# Fitting a nanobody to a bacterial DUF6194 protein

How can a binder cover oily side chains without stranding the polar groups beside them? This site on a bacterial DUF6194 domain-containing protein poses that problem, mixing aromatic rings, methionines and prolines with charges and exposed loop backbone. All structures and outcomes here are computed predictions, not measurements.

Target sequence: MTEDEIRRLLSGSPSVQVQVATCGDGSPEMAWGDTFFFTRDEHGMARKMPFATIVTKDYRGFDMASKLDRGGLFRLNIELGREAFTELFGFAPRELEKRRGDIDYAALDIWFPHPIYGAQGWSSIINPSSASAERAKALLALARERSLKRGG

Starting nanobody: QVQLVESGGALVQPGGSLRLSCAASGFTYWMSWIRWYRQAPGKEREWVATIPDVGDPAAYEDSVKGRFTISRDDARNTVYLQMNSLKPEDTAVYYCAKHWWDSERRSPRESWGQGTQVTVSS

A model of the two together, with the target as the first chain:
């Protein structure tokens, strides 16, 4: 899957707002080119928290475990919540602390807990292949539905 | 609303030690992912160390590994940088910073302290 394919997939739903960070929105320069996916509430307003994101480079001193600066890489991040996270990884988000040493956050086309937000039920995959595309679509749909049901 | 304040910078001799403090207020999850940077005169600001979530290992820039230790005191909302075996090349203004999600603006933000001067000279 490409970044554009993921953006098109999600922007085809009227309940989703797609936002690419730019200098015009006051985002830090290092975030420019990153994508944030929000659901809309019943009034058409984007919710305050994204349910999925795409990041395209390392944030030195912050989000750099995935080594995205190797060239041609992006990491798709999806908020699964407790149940879907546990089904995907075989352990609950609160148990992640005990498992961090076993995780390769730089692996391509492999699902892993988000390097920063894994304890909050976020998952990640770097450059999902065609073999991973069906799972990625299913998890994105699940995260979108979960976000639509949440208040706030 | 969000505030970071550094303190503890001083003049020290080579081989000496110093502890910097970063007091944080106004953040949700205020202690996680606080970072130290430094900027020497005429140079770009560079990352030094990061305090992650509880239970995760701290991260360090290669040139300070084994000499610097980052730690936290949750009761005081403070992150520390213990600097040992100081060298003249460690001379810089030291800043703490935090990357956080601004839900009102729906965007990431960075907040920075004012800086504290560390000078290492004989």
């Amino acid at each position: 899957m490409t970044e554009d394919e993921i953006r098109r997939l999600l922007s085809g739903s009227p309940s989703v707002q797609v936002q690419v960070a730019t200098c015009g929105d006051g985002s830090p320069e290092m975030a420019w080119g990153d994508t944030f996916f929000f659901t809309r509430d019943e009034h058409g307003m984007a919710r305050k928290m994204p349910f999925a994101t795409i990041v395209t480079k390392d944030y030195r001193g912050f989000d750099m475990a995935s080594k995205l600066d190797r060239g041609g890489l992006f990491r798709l991040n999806i908020e699964l919540g407790r149940e879907a996270f546990t089904e995907l990884f075989g352990f609950a988000p609160r148990e992640l602390e005990k498992r961090r040493g076993d995780i390769d956050y730089a692996a391509l086309d492999i699902w892993f807990p988000h390097p920063i937000y894994g304890a909050q039920g976020w998952s990640s995959i770097i450059n999902p292949s065609s073999a991973s595309a069906e799972r990625a679509k299913a998890l994105l749909a699940l995260a979108r539905e979960r976000s639509l049901k949440r208040g706030g | 609303q969000v505030q970071l304040v550094e303190s503890g910078g001083a003049l020290v001799q080579p081989g000496g030690s110093l502890r910097l403090s970063c007091a944080a207020s106004g953040f949700t999850y205020w202690m996680s992912w606080i970072r130290w940077y430094r900027q020497a005169p005429g140079k770009e600001r560079e990352w030094v160390a990061t305090i992650p979530d509880v239970g995760d290992p701290a991260a360090y820039e290669d040139s300070v590994k084994g000499r610097f230790t980052i730690s936290r005191d949750d009761a005081r909302n403070t992150v520390y940088l213990q600097m040992n075996s100081l060298k003249p090349e460690d001379t810089a203004v030291y800043y703490c910073a935090k990357h956080w999600w601004d839900s009102e603006r729906r965007s990431p933000r960075e907040s920075w302290g004012q800086g504290t001067q560390v000078t290492v000279s004989s």

Numbering runs sequentially along each chain, not by an antibody scheme. Every substitution is in the nanobody, and each variant is compared with the template, the best design so far.

## CDR3, CDR1 and the target's aromatic surface

What does H99→F do, given that this CDR3 histidine rests against target Y59 and F62?

The variant comes out ahead in the prediction and becomes the template. F99 lies against target P28, M30 and Y59, nonpolar surfaces that plausibly suit it. The pose also shifts, bringing binder W30 to target P50 and separating binder D56 from target R100, so the gain may not be purely local.

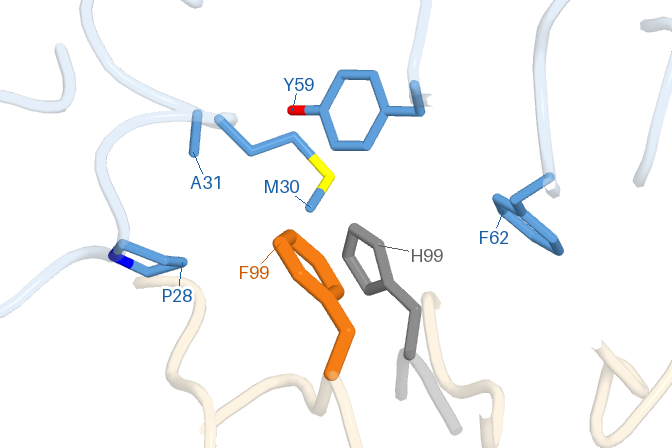
H99→F is shown with the old side chain gray, the new one orange, and target P28, M30, A31, Y59 and F62 blue. Throughout, dashed lines are the polar contacts of just the one model drawn; a bond that most other predictions lack is treated as absent in the text.

What about W101→M + R106→T? The tryptophan covers target F36, F38, M49 and P50 and hydrogen-bonds to the K48 backbone. The arginine touches target F38 and A46, with backbone hydrogen bonds involving Q19, A46 and R47.

The prediction is level, so the template stays. M101 retains target F36 and F38, while T106 touches target F38 and hydrogen-bonds to Q17. Binder E104 loses its salt bridge, and binder P108 reaches target A21. Gains may offset losses, but neither substitution is isolated.

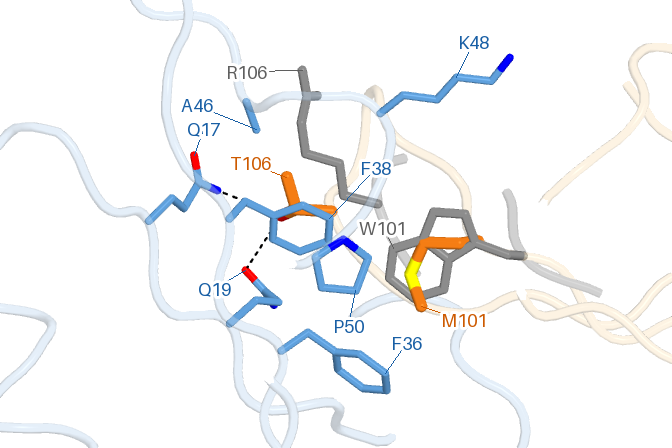
W101→M + R106→T appears with target Q17, Q19, F36, F38, A46, K48 and P50.

How does W33→F fare in CDR1, where the tryptophan leans on target Y59 and F62?

It comes out ahead and is carried forward. F33 keeps both partners, while binder W30 gains target F36 and Y117, and binder M31 gains target Y59. The smaller ring may let the loop settle closer.

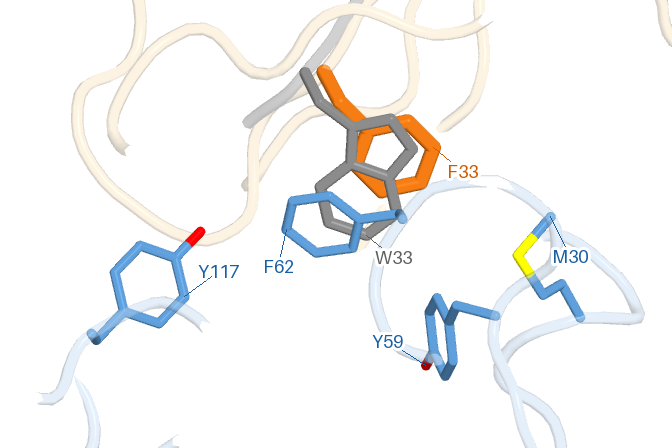
W33→F is drawn beside target M30, Y59, F62 and Y117.

What follows from S107→Y, at a CDR3 serine that only grazes target Q19, D25 and S27?

The result is a predicted tie, and serine stays. Y107 settles against target Q19, A21 and D25, but other contacts disappear, including binder R109's hydrogen bond to the target D25 backbone. These changes may cancel.

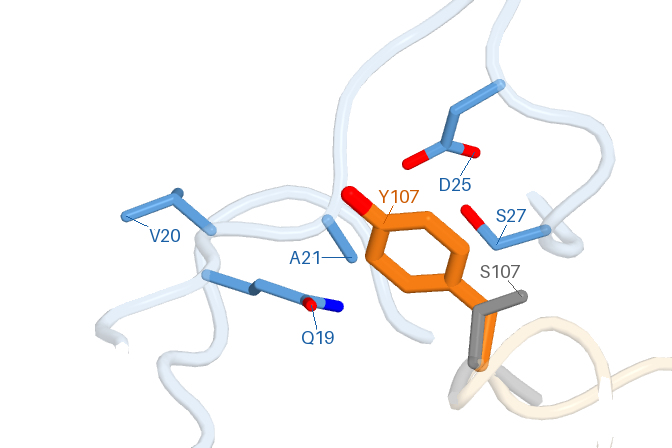
S107→Y appears with target Q19, V20, A21, D25 and S27.

How does W101→Q play out, where tryptophan spans the target's F36, F38, M49 and P50 patch and bonds to its K48 backbone?

This variant falls behind in the prediction and is dropped. Q101 keeps only target F36. A small polar amide is probably a poor cover for so oily a surface.

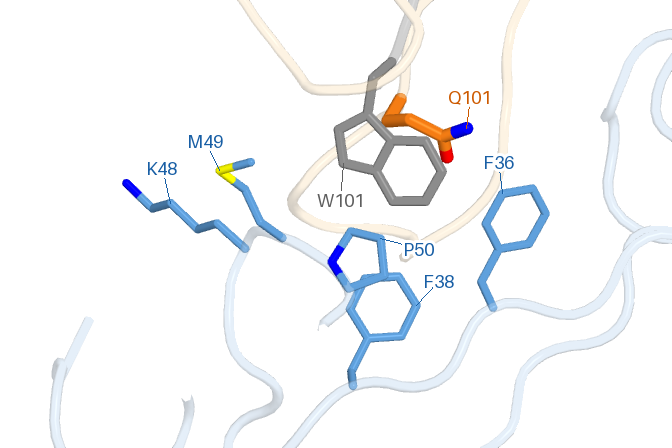
W101→Q is shown against target F36, F38, K48, M49 and P50.

What happens with F99→T + S107→K? The phenylalanine contacts target P28, M30 and Y59, while the serine skims target Q19, D25 and S27.

The pair comes out even and is not kept. T99 holds only target M30, while K107 lies along target D25 and hydrogen-bonds to its backbone. Lysine may compensate for the missing ring, though their effects cannot be separated here.

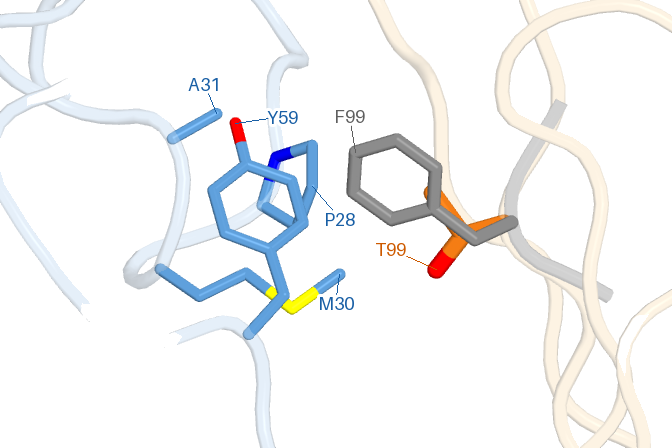
F99→T is drawn with target P28, M30, A31 and Y59.

And F33→M, which replaces the ring touching target Y59 and F62?

The prediction puts it behind, so F33 remains. Methionine reaches only target F62, and binder W30 loses target F36 and T53. Taken with the tryptophan result, this suggests that a compact aromatic ring fits the space.

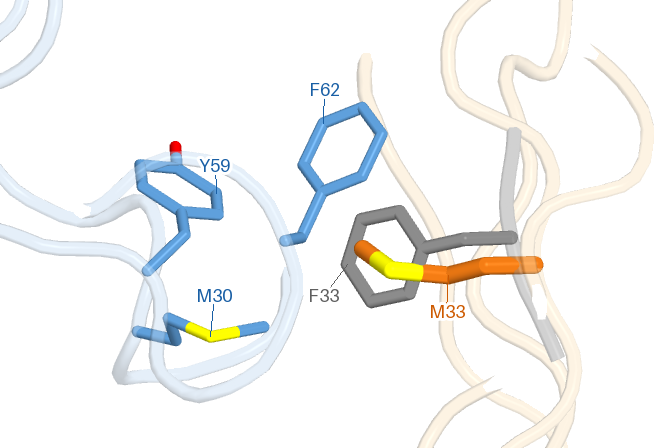
F33→M appears beside target M30, Y59 and F62.

## Across CDR3 and CDR2

What does S107→L + R109→S bring? The serine hardly meets the target, whereas the arginine touches target G26 and hydrogen-bonds to the D25 backbone.

Together they come out ahead, and both enter the template. L107 nestles against target Q19, A21 and D25, S109 just brushes target P28, and binder R105 takes over the backbone bond. Added packing with that bond preserved may explain the gain, but neither substitution earns the credit alone.

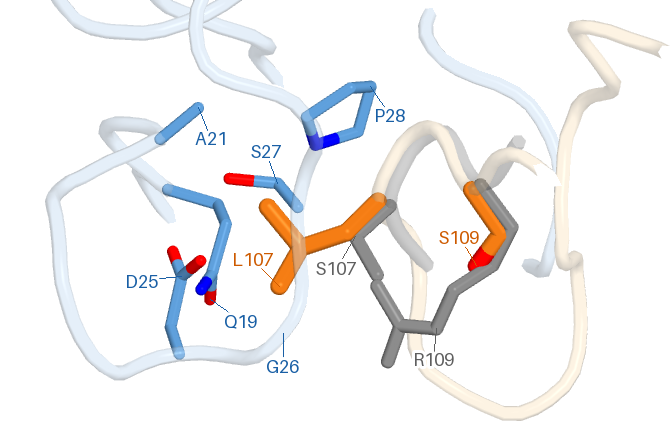
S107→L + R109→S is shown with target Q19, A21, D25, G26, S27 and P28.

Where does W101→I land, replacing the ring that covers target F36, F38, M49 and P50 and bonds to the K48 backbone?

It lands far behind in the prediction and is discarded. No reliable binding arrangement emerges, so its contacts are unknown. Isoleucine is hydrophobic but branches near the backbone, and may lack both tryptophan's breadth and methionine's flexible reach.

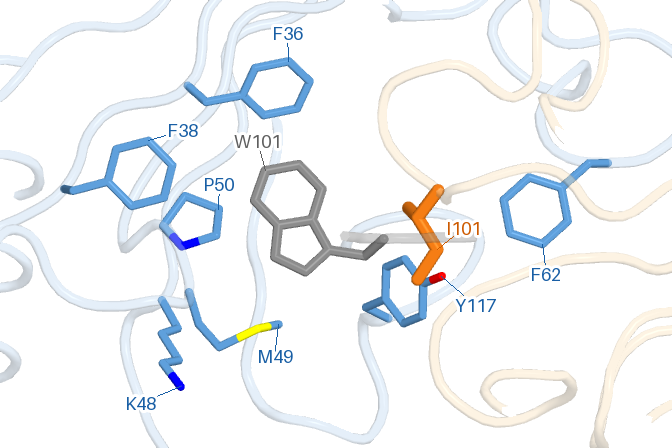
W101→I is laid onto the template's pose beside target F36, F38, K48, M49, P50, F62 and Y117.

What comes of D56→E, at a CDR2 aspartate with no lasting target contact?

Variant and template run level, and aspartate stays. The longer glutamate reaches target I116, but a charged side chain probably gains little from a nonpolar neighbour.

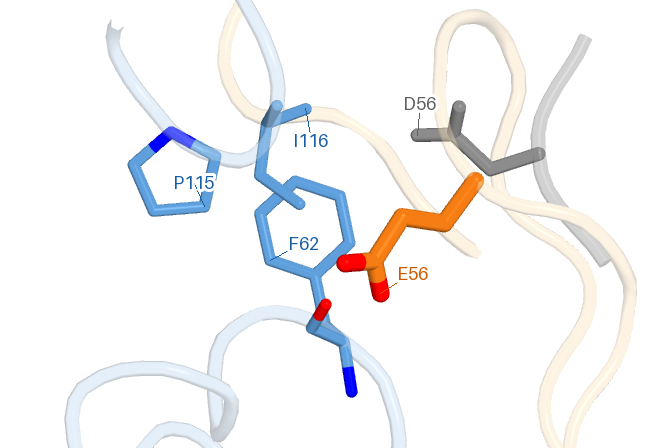
D56→E appears with target F62, P115 and I116.

How does L107→K compare, when leucine sits against target Q19, A21 and D25?

The prediction is essentially unchanged, so leucine is retained. K107 contacts target D25 and G26 and hydrogen-bonds to the G26 backbone, while binder R105 loses its bond to target D25. The position seems to accept either chemistry.

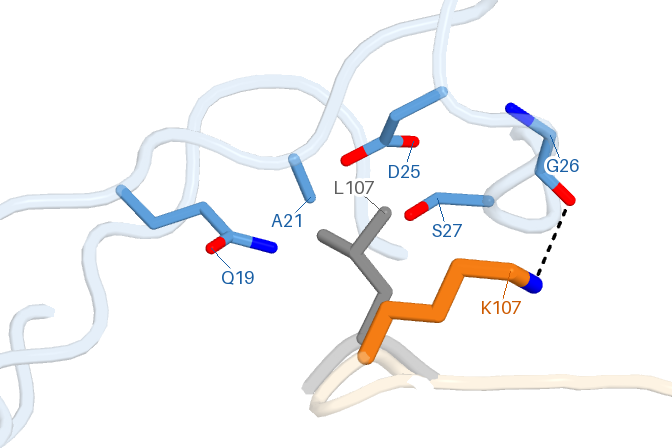
L107→K is drawn with target Q19, A21, D25, G26 and S27.

What about T50→I, where a CDR2 threonine adjoins target G61?

It comes out behind, leaving T50 in place. I50 touches both target G61 and F62, but binder A59 loses target G61. Extra bulk may crowd this glycine loop, although the contacts do not clearly explain the result.

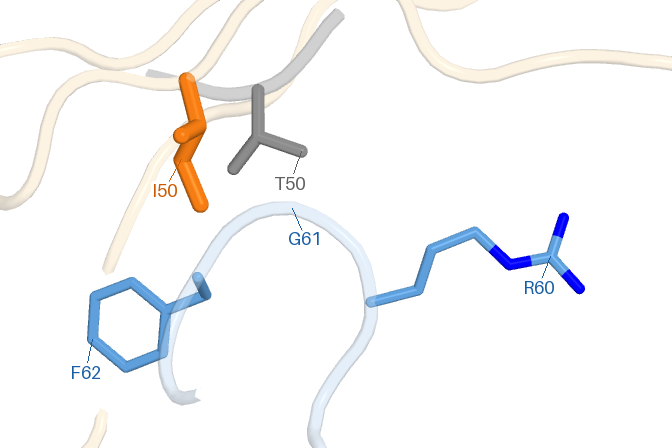
T50→I appears beside target R60, G61 and F62.

## Around the target's P28 and K48 loops

What is the effect of E104→I + E110→A in CDR3? The first glutamate forms a salt bridge with target K48, and the second touches target P28.

The pair trails in the prediction and is set aside. I104 finds no stable partner, A110 still meets target P28, and binder M31 and F99 lose target F36 and Y59 respectively. The missing salt bridge is a doubtful sole cause, since it also vanishes in the level W101→M + R106→T variant.

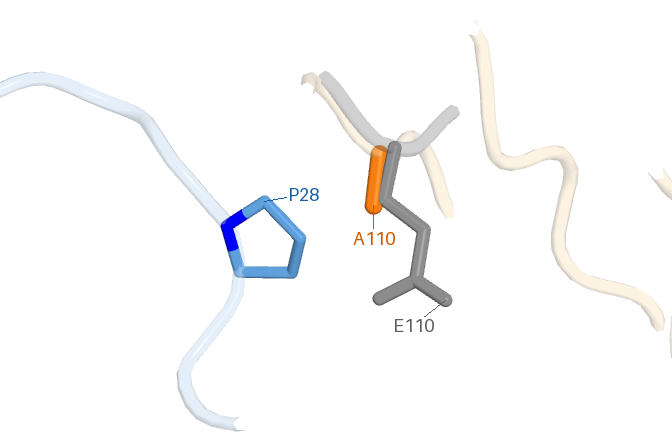
E110→A is shown next to target P28.

How does P108→I fare, given that this CDR3 proline fits against target P28, A31 and F36?

The prediction places it far behind, and proline stays. I108 retains only target P28, and binder M31 and F99 again lose their contacts with target F36 and Y59. Proline's compact ring probably both fills this spot and holds the loop in shape.

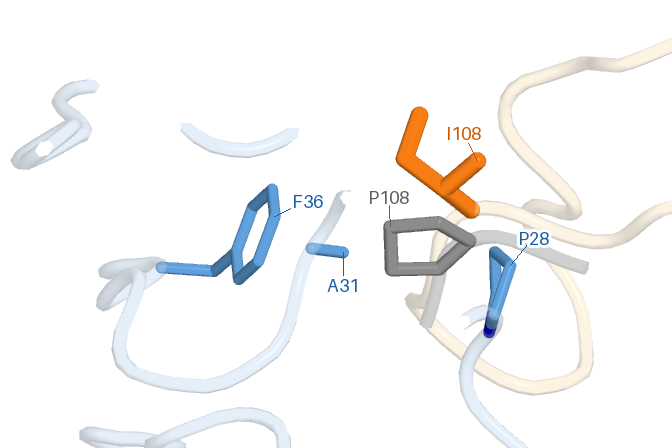
P108→I is drawn against target P28, A31 and F36.

What does W30→F change, where the CDR1 tryptophan touches target M49, P50, T53, Y117 and W122?

It comes out even, and the template stands. F30 keeps target M49, P50 and Y117, suggesting that the further reach to T53 and W122 adds little.

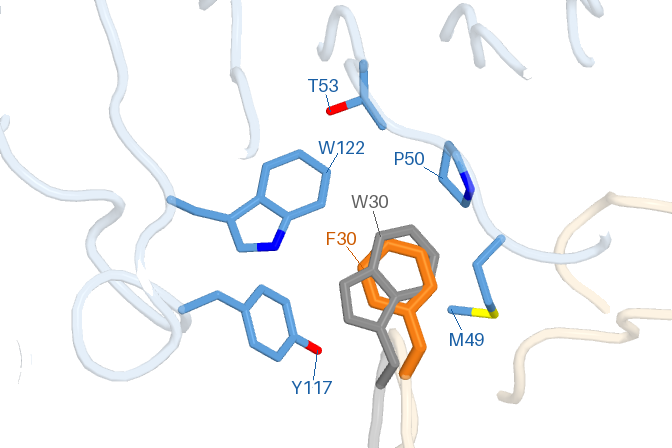
W30→F appears with target M49, P50, T53, Y117 and W122.

And S103→R, at a CDR3 serine lying against target K48?

The variant is neither ahead nor behind, and is not adopted. R103 touches target K48 and M49. Any benefit from the added contact may be offset by placing a positive charge near lysine.

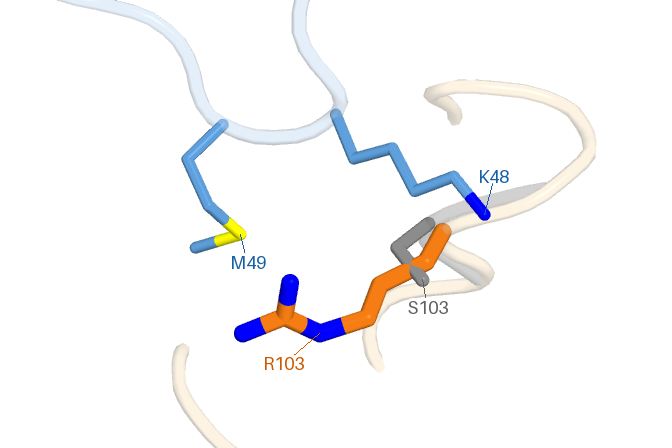
S103→R is shown beside target K48 and M49.

## The whole interface

The best design carries W33→F + H99→F + S107→L + R109→S. It comes out far ahead of the start in the prediction, with moderate confidence in its modelled interface.

Final nanobody: QVQLVESGGALVQPGGSLRLSCAASGFTYWMSFIRWYRQAPGKEREWVATIPDVGDPAAYEDSVKGRFTISRDDARNTVYLQMNSLKPEDTAVYYCAKFWWDSERRLPSESWGQGTQVTVSS

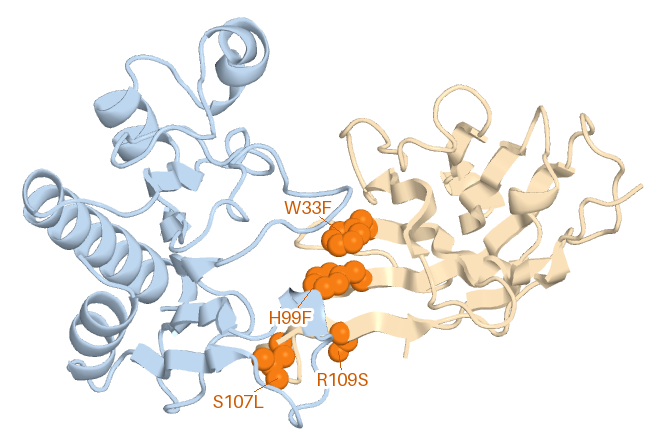
The final complex shows the target in pale blue, the binder in pale orange, and side chains that differ from the start as orange spheres.

What does this target want from a binder?

The predictions favor tryptophan at binder position 101, spread over target F36, F38, M49 and P50, and proline at binder 108, against target P28, A31 and F36. They also favor compact rings near target Y59: binder F33 and, less strictly, F99. A small threonine suits binder 50, and binder E104 and E110 are best retained, though their separate roles are unresolved. Binder L107 and S109 are favored as a pair, while positions 30, 56, 103 and 107 tolerate the alternatives tried.

The predictions argue against glutamine or isoleucine at binder 101, methionine at 33, and isoleucine at 50 or 108. On this surface, a hydrophobic side chain appears to help only when its shape fits.